# A nanobody against a Halobacteriales DNA repair protein

An aspartate on a beta strand stands out at this site, its charge set beside a patch of glycine, alanine and isoleucine bordered by acidic loops. The target is methylated-DNA--protein-cysteine methyltransferase from Halobacteriales, and the binder is a nanobody.

Target sequence: MDAGIYALASTYLDRYVQLGVAGDRVIDVSFPKDPDEDARDDHPLFERLSAYFEGVEDDFADVAVGLTMPTNQRAVLEKVREVGYGEQVTVETLTRMTPGLDADEEADRQLARTALAENPVPLLVPDHCVRDAPSGAPPDVEQKLRSLEGL

Starting nanobody: QVQLQESGGGLVQAGGSLRLSCAASGNIYRNSFMGWYRQAPGKEREFVAGILRDGITYYADSVKGRFTISRDNAKNTVYLQMNSLKPEDTAVYYCAVINFSARGDGPMKIYWGQGTQVTVSS

The two are predicted to dock like this:
Amino acid sequence: MDAGIYALASTYLDRYVQLGVAGDRVIDVSFPKDPDEDARDDHPLFERLSAYFEGVEDDFADVAVGLTMPTNQRAVLEKVREVGYGEQVTVETLTRMTPGLDADEEADRQLARTALAENPVPLLVPDHCVRDAPSGAPPDVEQKLRSLEGL
Amino acid sequence: QVQLQESGGGLVQAGGSLRLSCAASGNIYRNSFMGWYRQAPGKEREFVAGILRDGITYYADSVKGRFTISRDNAKNTVYLQMNSLKPEDTAVYYCAVINFSARGDGPMKIYWGQGTQVTVSS
């Protein structure tokens, strides 16, 4: 498994989906208008991403990601991955789902919002499925991902 | 914005060892990867080894067990200890830094060193 940057053009997003990969894990997803000049176009995930942008259901739950962030924020994002394609939850429900957090505590709901805002791998960790919440993706991308999944 | 300086290449007999170093300067993100790629004549550049800021390491199958990567975050320096060298390890070795865009530090970007020659004679 090669480390590096990979990019796929998405006509649907009017952007690239750019992956930062270390070993077999995706550790960064971004959506630039132009990819890094050294980006490769041959990541195995790109066939699935192309199908997803054409409307094929995929939740990417089997894709290995690496979340280099504080343990409590990582726990939130791991629960976001349990939200299925075309499903959505509130921040309160996400907080309740997360071990070690208390959904009745404002600080814990804010921790969940911070984890969503700082999500390093949007799309693969589908923060667009959390209602009225921040995303690691640009707002236009978040909206298009929600629309794609009927949200 | 990131400059890389490799050192430690050279000529060595098969079975020998070399240690490569790469010092990085400039804007290295909190979420960054430092590593080594290599390119032999007539071949595509290939990944050798890499290490994240938090110490997680990755190795190509062809070097596992022979090469060890380490990183000194205070000096922004990555090291590659190459043991049990074989003639097929002969290549130009390039240091790379990948700044990942996570955590809002800026755009994702790869930076490359100028390369250091490693030649393993039989």

Every structure and binding outcome here is computed rather than measured. Numbering is sequential along each chain and follows no antibody scheme. Each variant is made from the running best, initially the starting nanobody, and compared with it. Substitutions are always in the binder and carry forward only if predicted binding improves.

## Arg103Thr

Arg103, in the binder's CDR3 loop, has no consistent contact with the target. Does binding survive Arg103Thr intact? Yes, it is predicted to stay about the same. Threonine finds no steady partner either, which probably explains the tolerance.

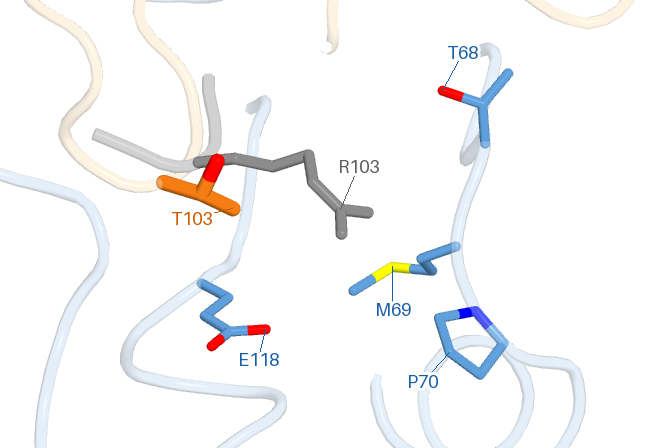
Arg103Thr, with the old side chain in gray, the new one in orange and target Thr68, Met69, Pro70 and Glu118 in blue. Throughout, dashed lines are the polar contacts of just the one model drawn; the description keeps to bonds found in a majority of the models.

## Phe33Tyr and Phe100Trp

Phe33 in CDR1 rests on target Ala3 and Ala22, while Phe100 in CDR3 covers target Gly20, Ile27 and Asp28. What is the verdict on Phe33Tyr with Phe100Trp? Strongly detrimental to predicted binding. The nanobody cannot be placed reliably. The added hydroxyl or the larger ring may disturb a close fit, but their effects cannot be separated.

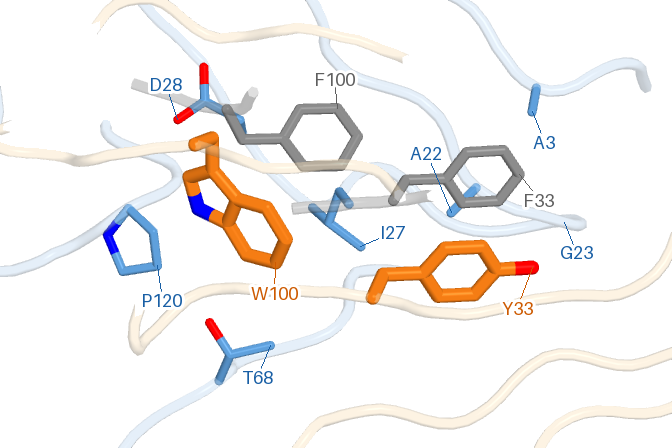
Phe33Tyr and Phe100Trp, with target Ala3, Ala22, Ile27 and Asp28.

## Met108Val

Met108 in CDR3 stretches across target strand residues Ile5, Gln18, Leu19, Gly20 and Asp28. Is Met108Val a gain, a loss or neutral for binding? A predicted loss. Valine keeps only Ile5, suggesting that a short, branched side chain cannot span this surface. Elsewhere, binder Lys109 loses its salt bridge to target Asp36, while binder Arg103 gains one to target Glu118.

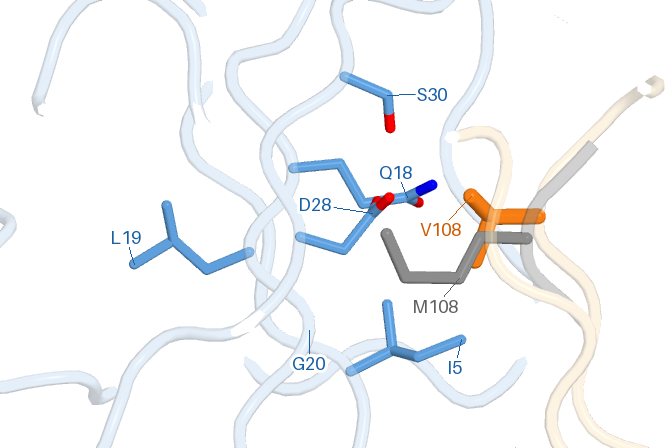
Met108Val, with target Ile5, Gln18, Leu19, Gly20 and Asp28.

## Tyr58Trp and Ile98Val

Tyr58 in CDR2 lies against target Ala22 and Gly23, and Ile98 in CDR3 against target Gly4 and Ile5. Does binding survive Tyr58Trp with Ile98Val intact? No, it is predicted to weaken. Tryptophan meets target Ala22 and Arg25, while valine makes no steady contact. Lost packing at position 98 is a plausible cause, though the bulkier ring could also contribute.

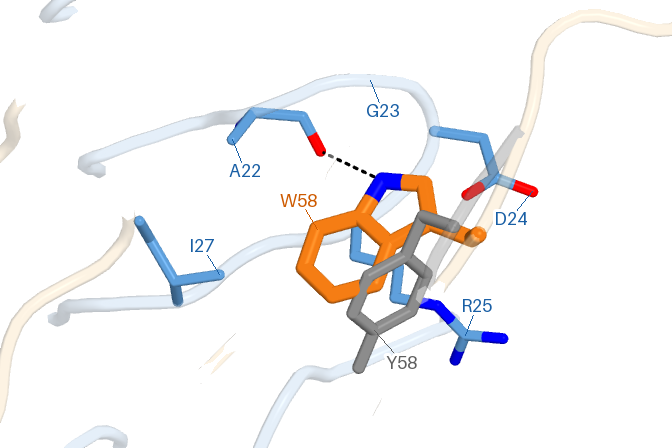
Tyr58Trp, with the old binder overlaid on the new pose, beside target Ala22, Gly23 and Arg25.

## Phe100Met and Ser101Tyr

Binder Phe100 sits over target Gly20, Ile27 and Asp28, and its neighbour Ser101 hydrogen-bonds to that aspartate through backbone and side chain. The verdict on Phe100Met with Ser101Tyr? Highly detrimental in the prediction. Methionine trades target Gly20 for Thr68, tyrosine keeps only the backbone bond, and binder Phe33 and Tyr37 lose their hold on target Ala3. Losing the flat ring, adding bulk next door, or both may shift the nanobody.

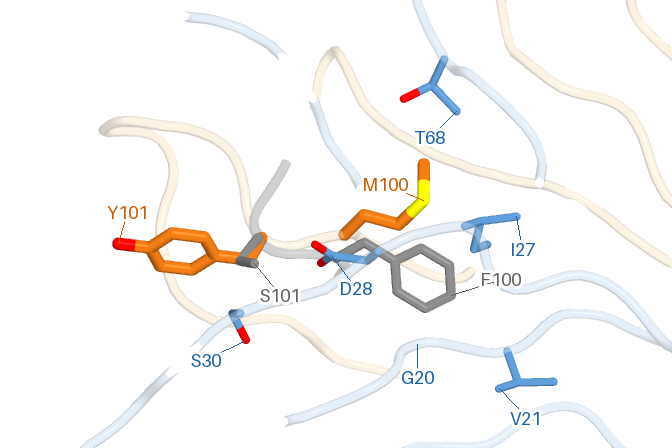
Phe100Met and Ser101Tyr, with target Gly20, Ile27, Asp28 and Thr68.

## Ile110Tyr

Ile110 in CDR3 touches target Ile5 and Asp38. Does Ile110Tyr count as a gain, a loss or neutral? Neutral for predicted binding. Tyrosine keeps both contacts, reaches target Gly4, and adds hydrogen bonds involving target Ile5 and Asp36. Binder Lys109 loses its salt bridge to target Glu37, so the changes may offset one another.

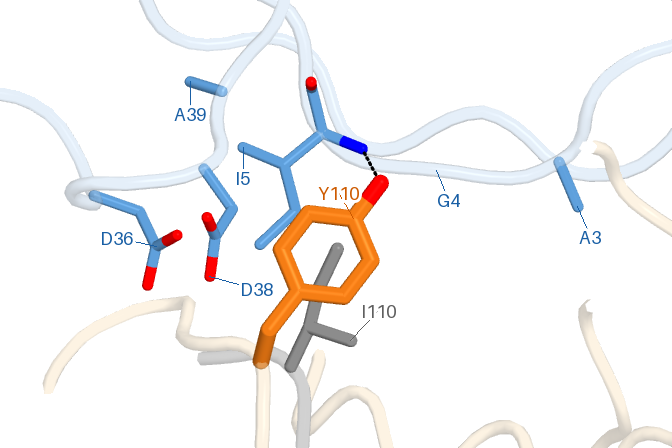
Ile110Tyr, with target Gly4, Ile5, Asp36 and Asp38.

## Tyr58Ile and Ser101Gly

Binder Tyr58 contacts target Ala22 and Gly23, and binder Ser101 bonds to target Asp28. Does binding survive Tyr58Ile with Ser101Gly intact? Yes, and it is predicted to improve, making this the running best. Isoleucine keeps tyrosine's partners and glycine keeps the backbone bond, so the serine hydroxyl appears dispensable, as does the lost bridge from binder Lys109 to target Glu37. The contacts do not explain the gain, and neither substitution can take sole credit.

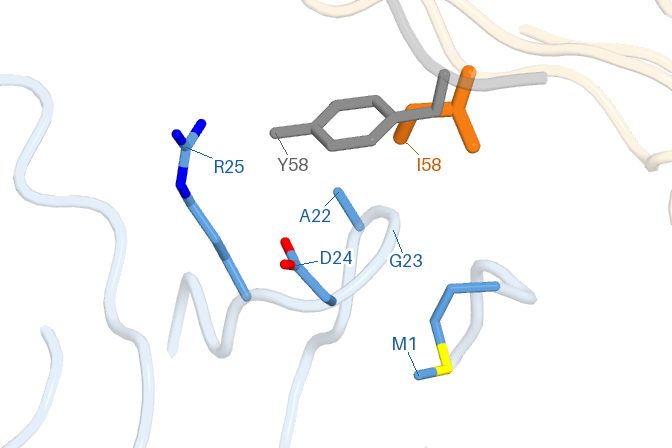
Tyr58Ile, with target Met1, Ala22, Gly23, Asp24 and Arg25.

## Met108Ser

Binder Met108 spans the target's strands, touching Ile5, Gln18, Leu19, Gly20 and Asp28. What is the verdict on Met108Ser? Detrimental to modelled binding. Serine hydrogen-bonds to Asp28 but gives up the broad packing. As with valine, the likely problem is insufficient reach.

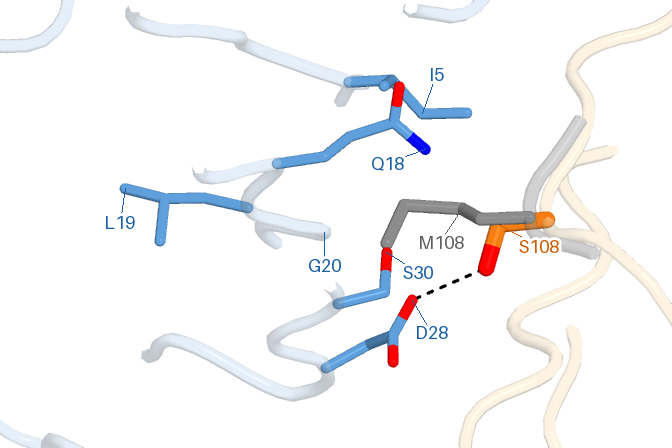
Met108Ser, with target Ile5, Gln18, Leu19, Gly20 and Asp28.

## Ala102Thr

Ala102 in CDR3 just grazes target Pro120. Is Ala102Thr a gain, a loss or neutral? Neutral, as computed. Threonine brushes the same proline, suggesting room for a slightly larger side chain but little benefit from it.

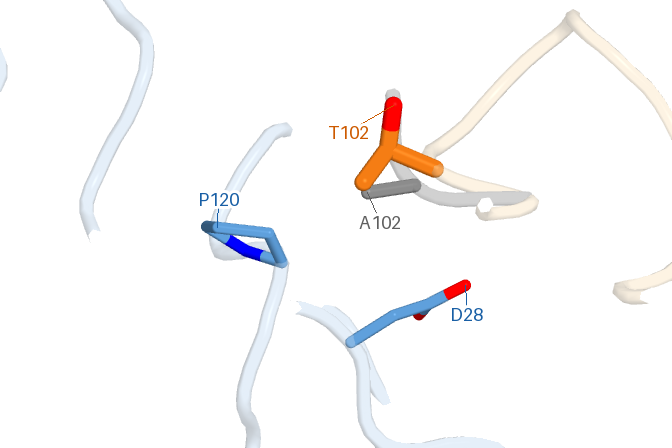
Ala102Thr, with target Asp28 and Pro120.

## Leu52Ile and Ala102Tyr

Leu52 in CDR2 leans on target Ala22, and binder Ala102 lightly contacts target Pro120. Does binding survive Leu52Ile with Ala102Tyr intact? No, it weakens in the prediction. Isoleucine moves to target Ile27, tyrosine reaches target Met69 and Glu118, and binder Trp112 loses its hydrogen bond to target Asp38. Either substitution might disturb the fit elsewhere in making its new contacts.

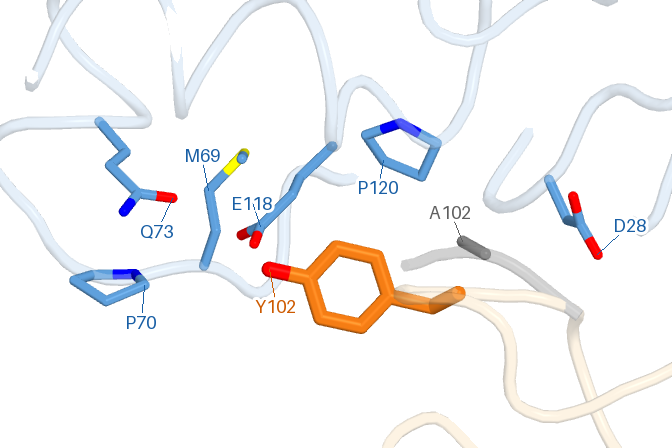
Ala102Tyr, with target Met69, Glu118 and Pro120.

## Ile58Leu and Ile110Asn

Binder Ile58 meets target Ala22 and Gly23, and binder Ile110 meets target Ile5 and Asp38. The verdict on Ile58Leu with Ile110Asn? Detrimental to predicted binding. Leucine retains its partners, but asparagine only skims the surface, and binder Lys109 and Trp112 lose their bonds to target Asp36 and Asp38. Lost hydrophobic packing at position 110 seems the likelier cause, although it is not isolated.

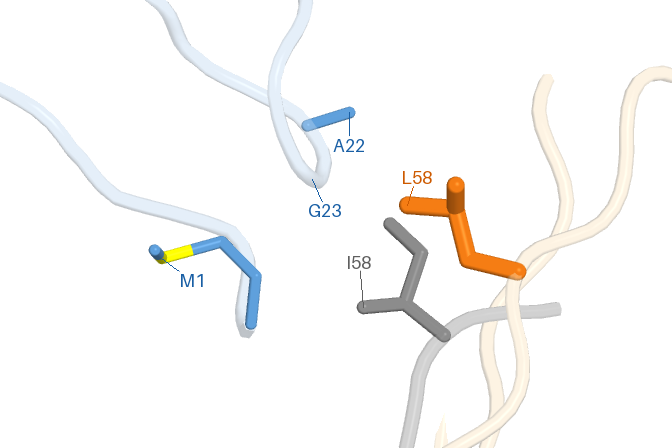
Ile58Leu, with target Met1, Ala22 and Gly23.

## Asp54Thr and Lys109Tyr

Asp54 in CDR2 scarcely reaches target Thr68, while Lys109 in CDR3 forms a salt bridge with target Asp36. Is Asp54Thr with Lys109Tyr a gain, a loss or neutral? A large predicted loss. No dependable arrangement of the complex emerges. Removing a positive charge beside an acidic loop could account for this, but the change at position 54 cannot be ruled out.

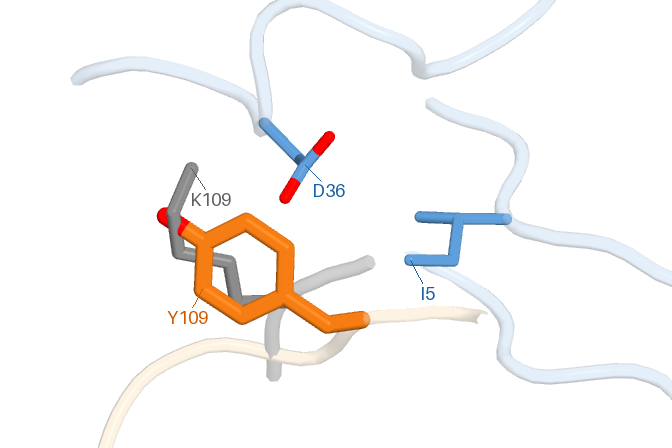
Lys109Tyr, with target Ile5 and Asp36.

## Ile98Val and Phe100His

Binder Ile98 touches target Ile5, and binder Phe100 covers target Gly20, Ile27 and Asp28. Does binding survive Ile98Val with Phe100His intact? No, it is predicted to weaken sharply. The nanobody's placement is too uncertain to read contacts from. Both substitutions remove hydrophobic surface, which these strands probably favor.

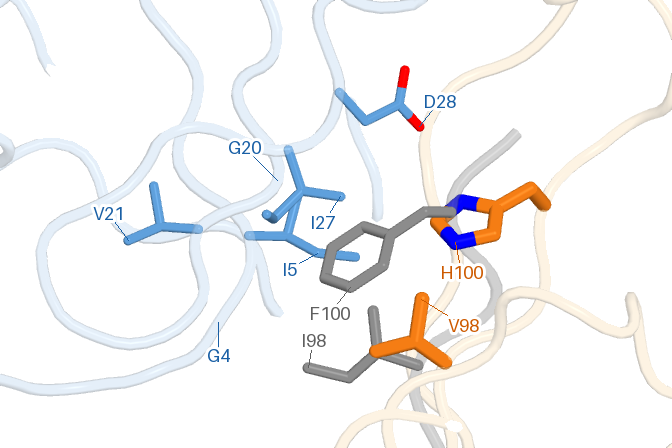
Ile98Val and Phe100His, overlaid on the earlier design's pose, with target Ile5, Gly20, Ile27 and Asp28.

## Arg53Tyr

Arg53 in CDR2 has no lasting partner on the target. What is the verdict on Arg53Tyr? Neutral for computed binding. Tyrosine settles against target Thr68, a contact that seems too peripheral to matter.

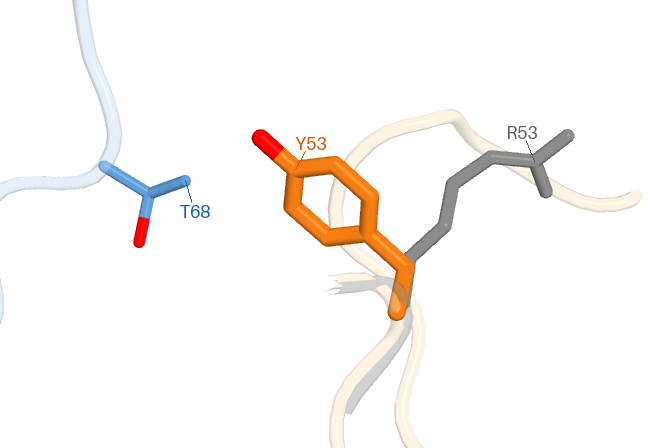
Arg53Tyr, with target Thr68.

## Phe100Trp and Ile110Phe

Binder Phe100 lies on target Gly20, Ile27 and Asp28, and binder Ile110 on target Ile5 and Asp38. Is Phe100Trp with Ile110Phe a gain, a loss or neutral? A severe loss in the prediction. The model offers no trustworthy placement. Since position 110 earlier accepts tyrosine, suspicion falls on an oversized tryptophan at 100, though this is an inference.

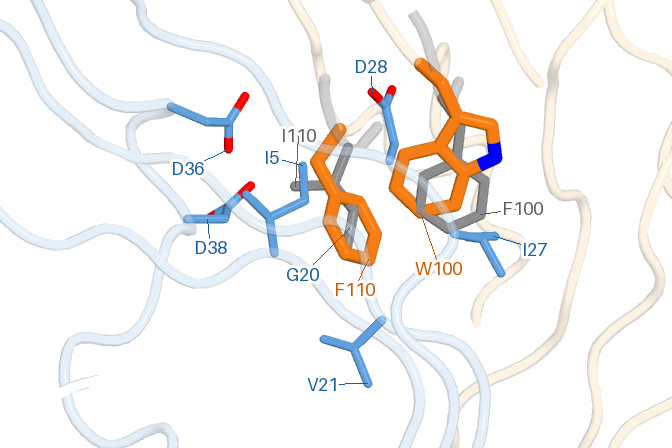
Phe100Trp and Ile110Phe, with target Ile5, Gly20, Ile27, Asp28 and Asp38.

## Ile56Trp

Ile56 in CDR2 makes glancing contact with target Arg25. Does binding survive Ile56Trp intact? Yes, with little predicted change. Tryptophan lies more fully against the arginine, and binder Lys109 regains its bridge to target Glu37, but neither appears to add much.

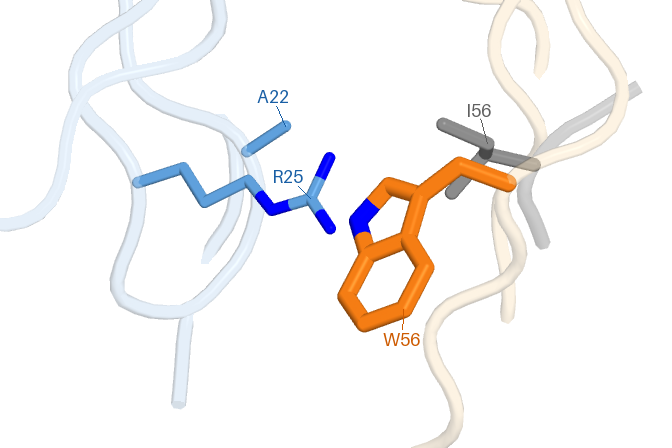
Ile56Trp, with target Ala22 and Arg25.

## Ile58Glu

Binder Ile58 rests on target Ala22 and Gly23, where a strand runs into a loop. The verdict on Ile58Glu? Beneficial to predicted binding, and the variant becomes the running best. Glutamate hydrogen-bonds to the backbone of target Ala3 and Gly23, and binder Phe100 gains contact with target Ala22. A carboxylate is a good acceptor for backbone NH groups, and these bonds probably outweigh repulsion from nearby target Asp24.

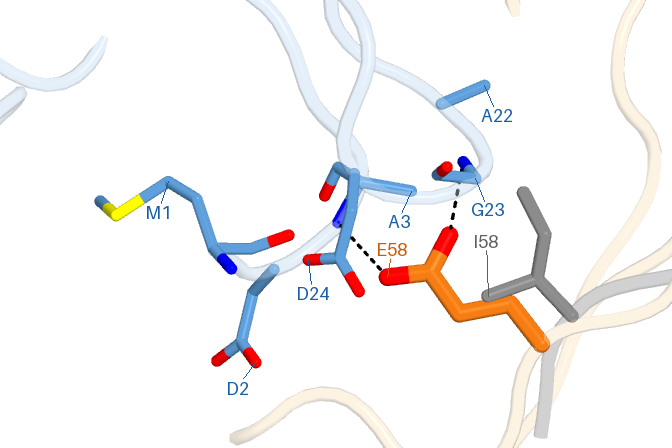
Ile58Glu, with target Ala3, Ala22, Gly23 and Asp24.

## Glu58Arg

Binder Glu58 bonds to the backbone of target Ala3 and Gly23, close to the like charge of Asp24. Is Glu58Arg a gain, a loss or neutral? A large predicted loss. Arginine touches Gly23 and forms a salt bridge with Asp24, but forfeits the backbone bonds and approaches the positive target Arg25. Accepting those hydrogen bonds seems to matter more than pairing with the nearest charge.

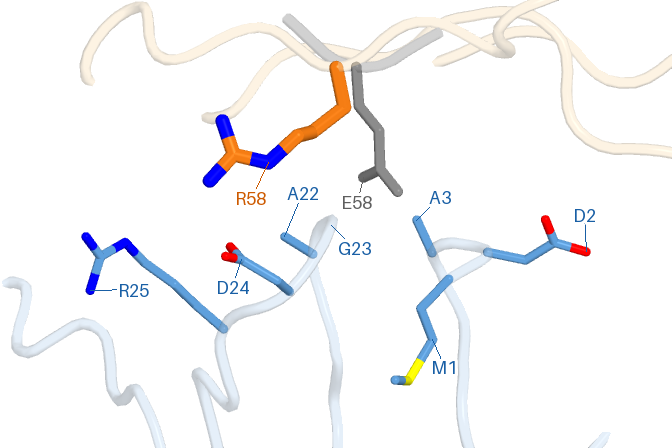
Glu58Arg, with target Ala3, Gly23, Asp24 and Arg25.

## The design with Tyr58Glu and Ser101Gly

The best design overall is the Ile58Glu variant, which differs from the start by Tyr58Glu and Ser101Gly. Its predicted binding is far better than the starting nanobody's, and its interface is modelled with confidence.

Final sequence: QVQLQESGGGLVQAGGSLRLSCAASGNIYRNSFMGWYRQAPGKEREFVAGILRDGITEYADSVKGRFTISRDNAKNTVYLQMNSLKPEDTAVYYCAVINFGARGDGPMKIYWGQGTQVTVSS

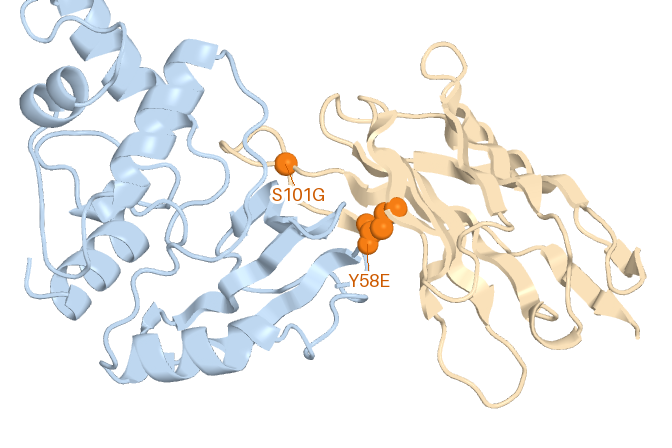
The whole final complex, with the target in pale blue, the binder in pale orange and the changed positions 58 and 101 as orange spheres.

What does this target want from a binder? The predictions favor hydrophobic cover for its strands: phenylalanine at binder position 100 over target Gly20, Ala22 and Ile27, a long methionine at 108, and substantial side chains at 98 and 110 against target Ile5. Binder Phe33, Tyr37 and Phe47 gather around target Ala3.

Around that core, the predictions favor glutamate at binder position 58 to bond with the target's backbone. The binder's own backbone at Gly101 and Ala102 engages target Asp28, while Lys109 and Trp112 hold target Asp36 and Asp38.

They argue against shortening Met108 or placing arginine at 58. Every variant replacing Phe100 or Lys109 fares far worse, and those with valine at 98 or asparagine at 110 also suffer, though always alongside another substitution. Extra contacts from binder positions 53 and 56 bring no clear predicted benefit.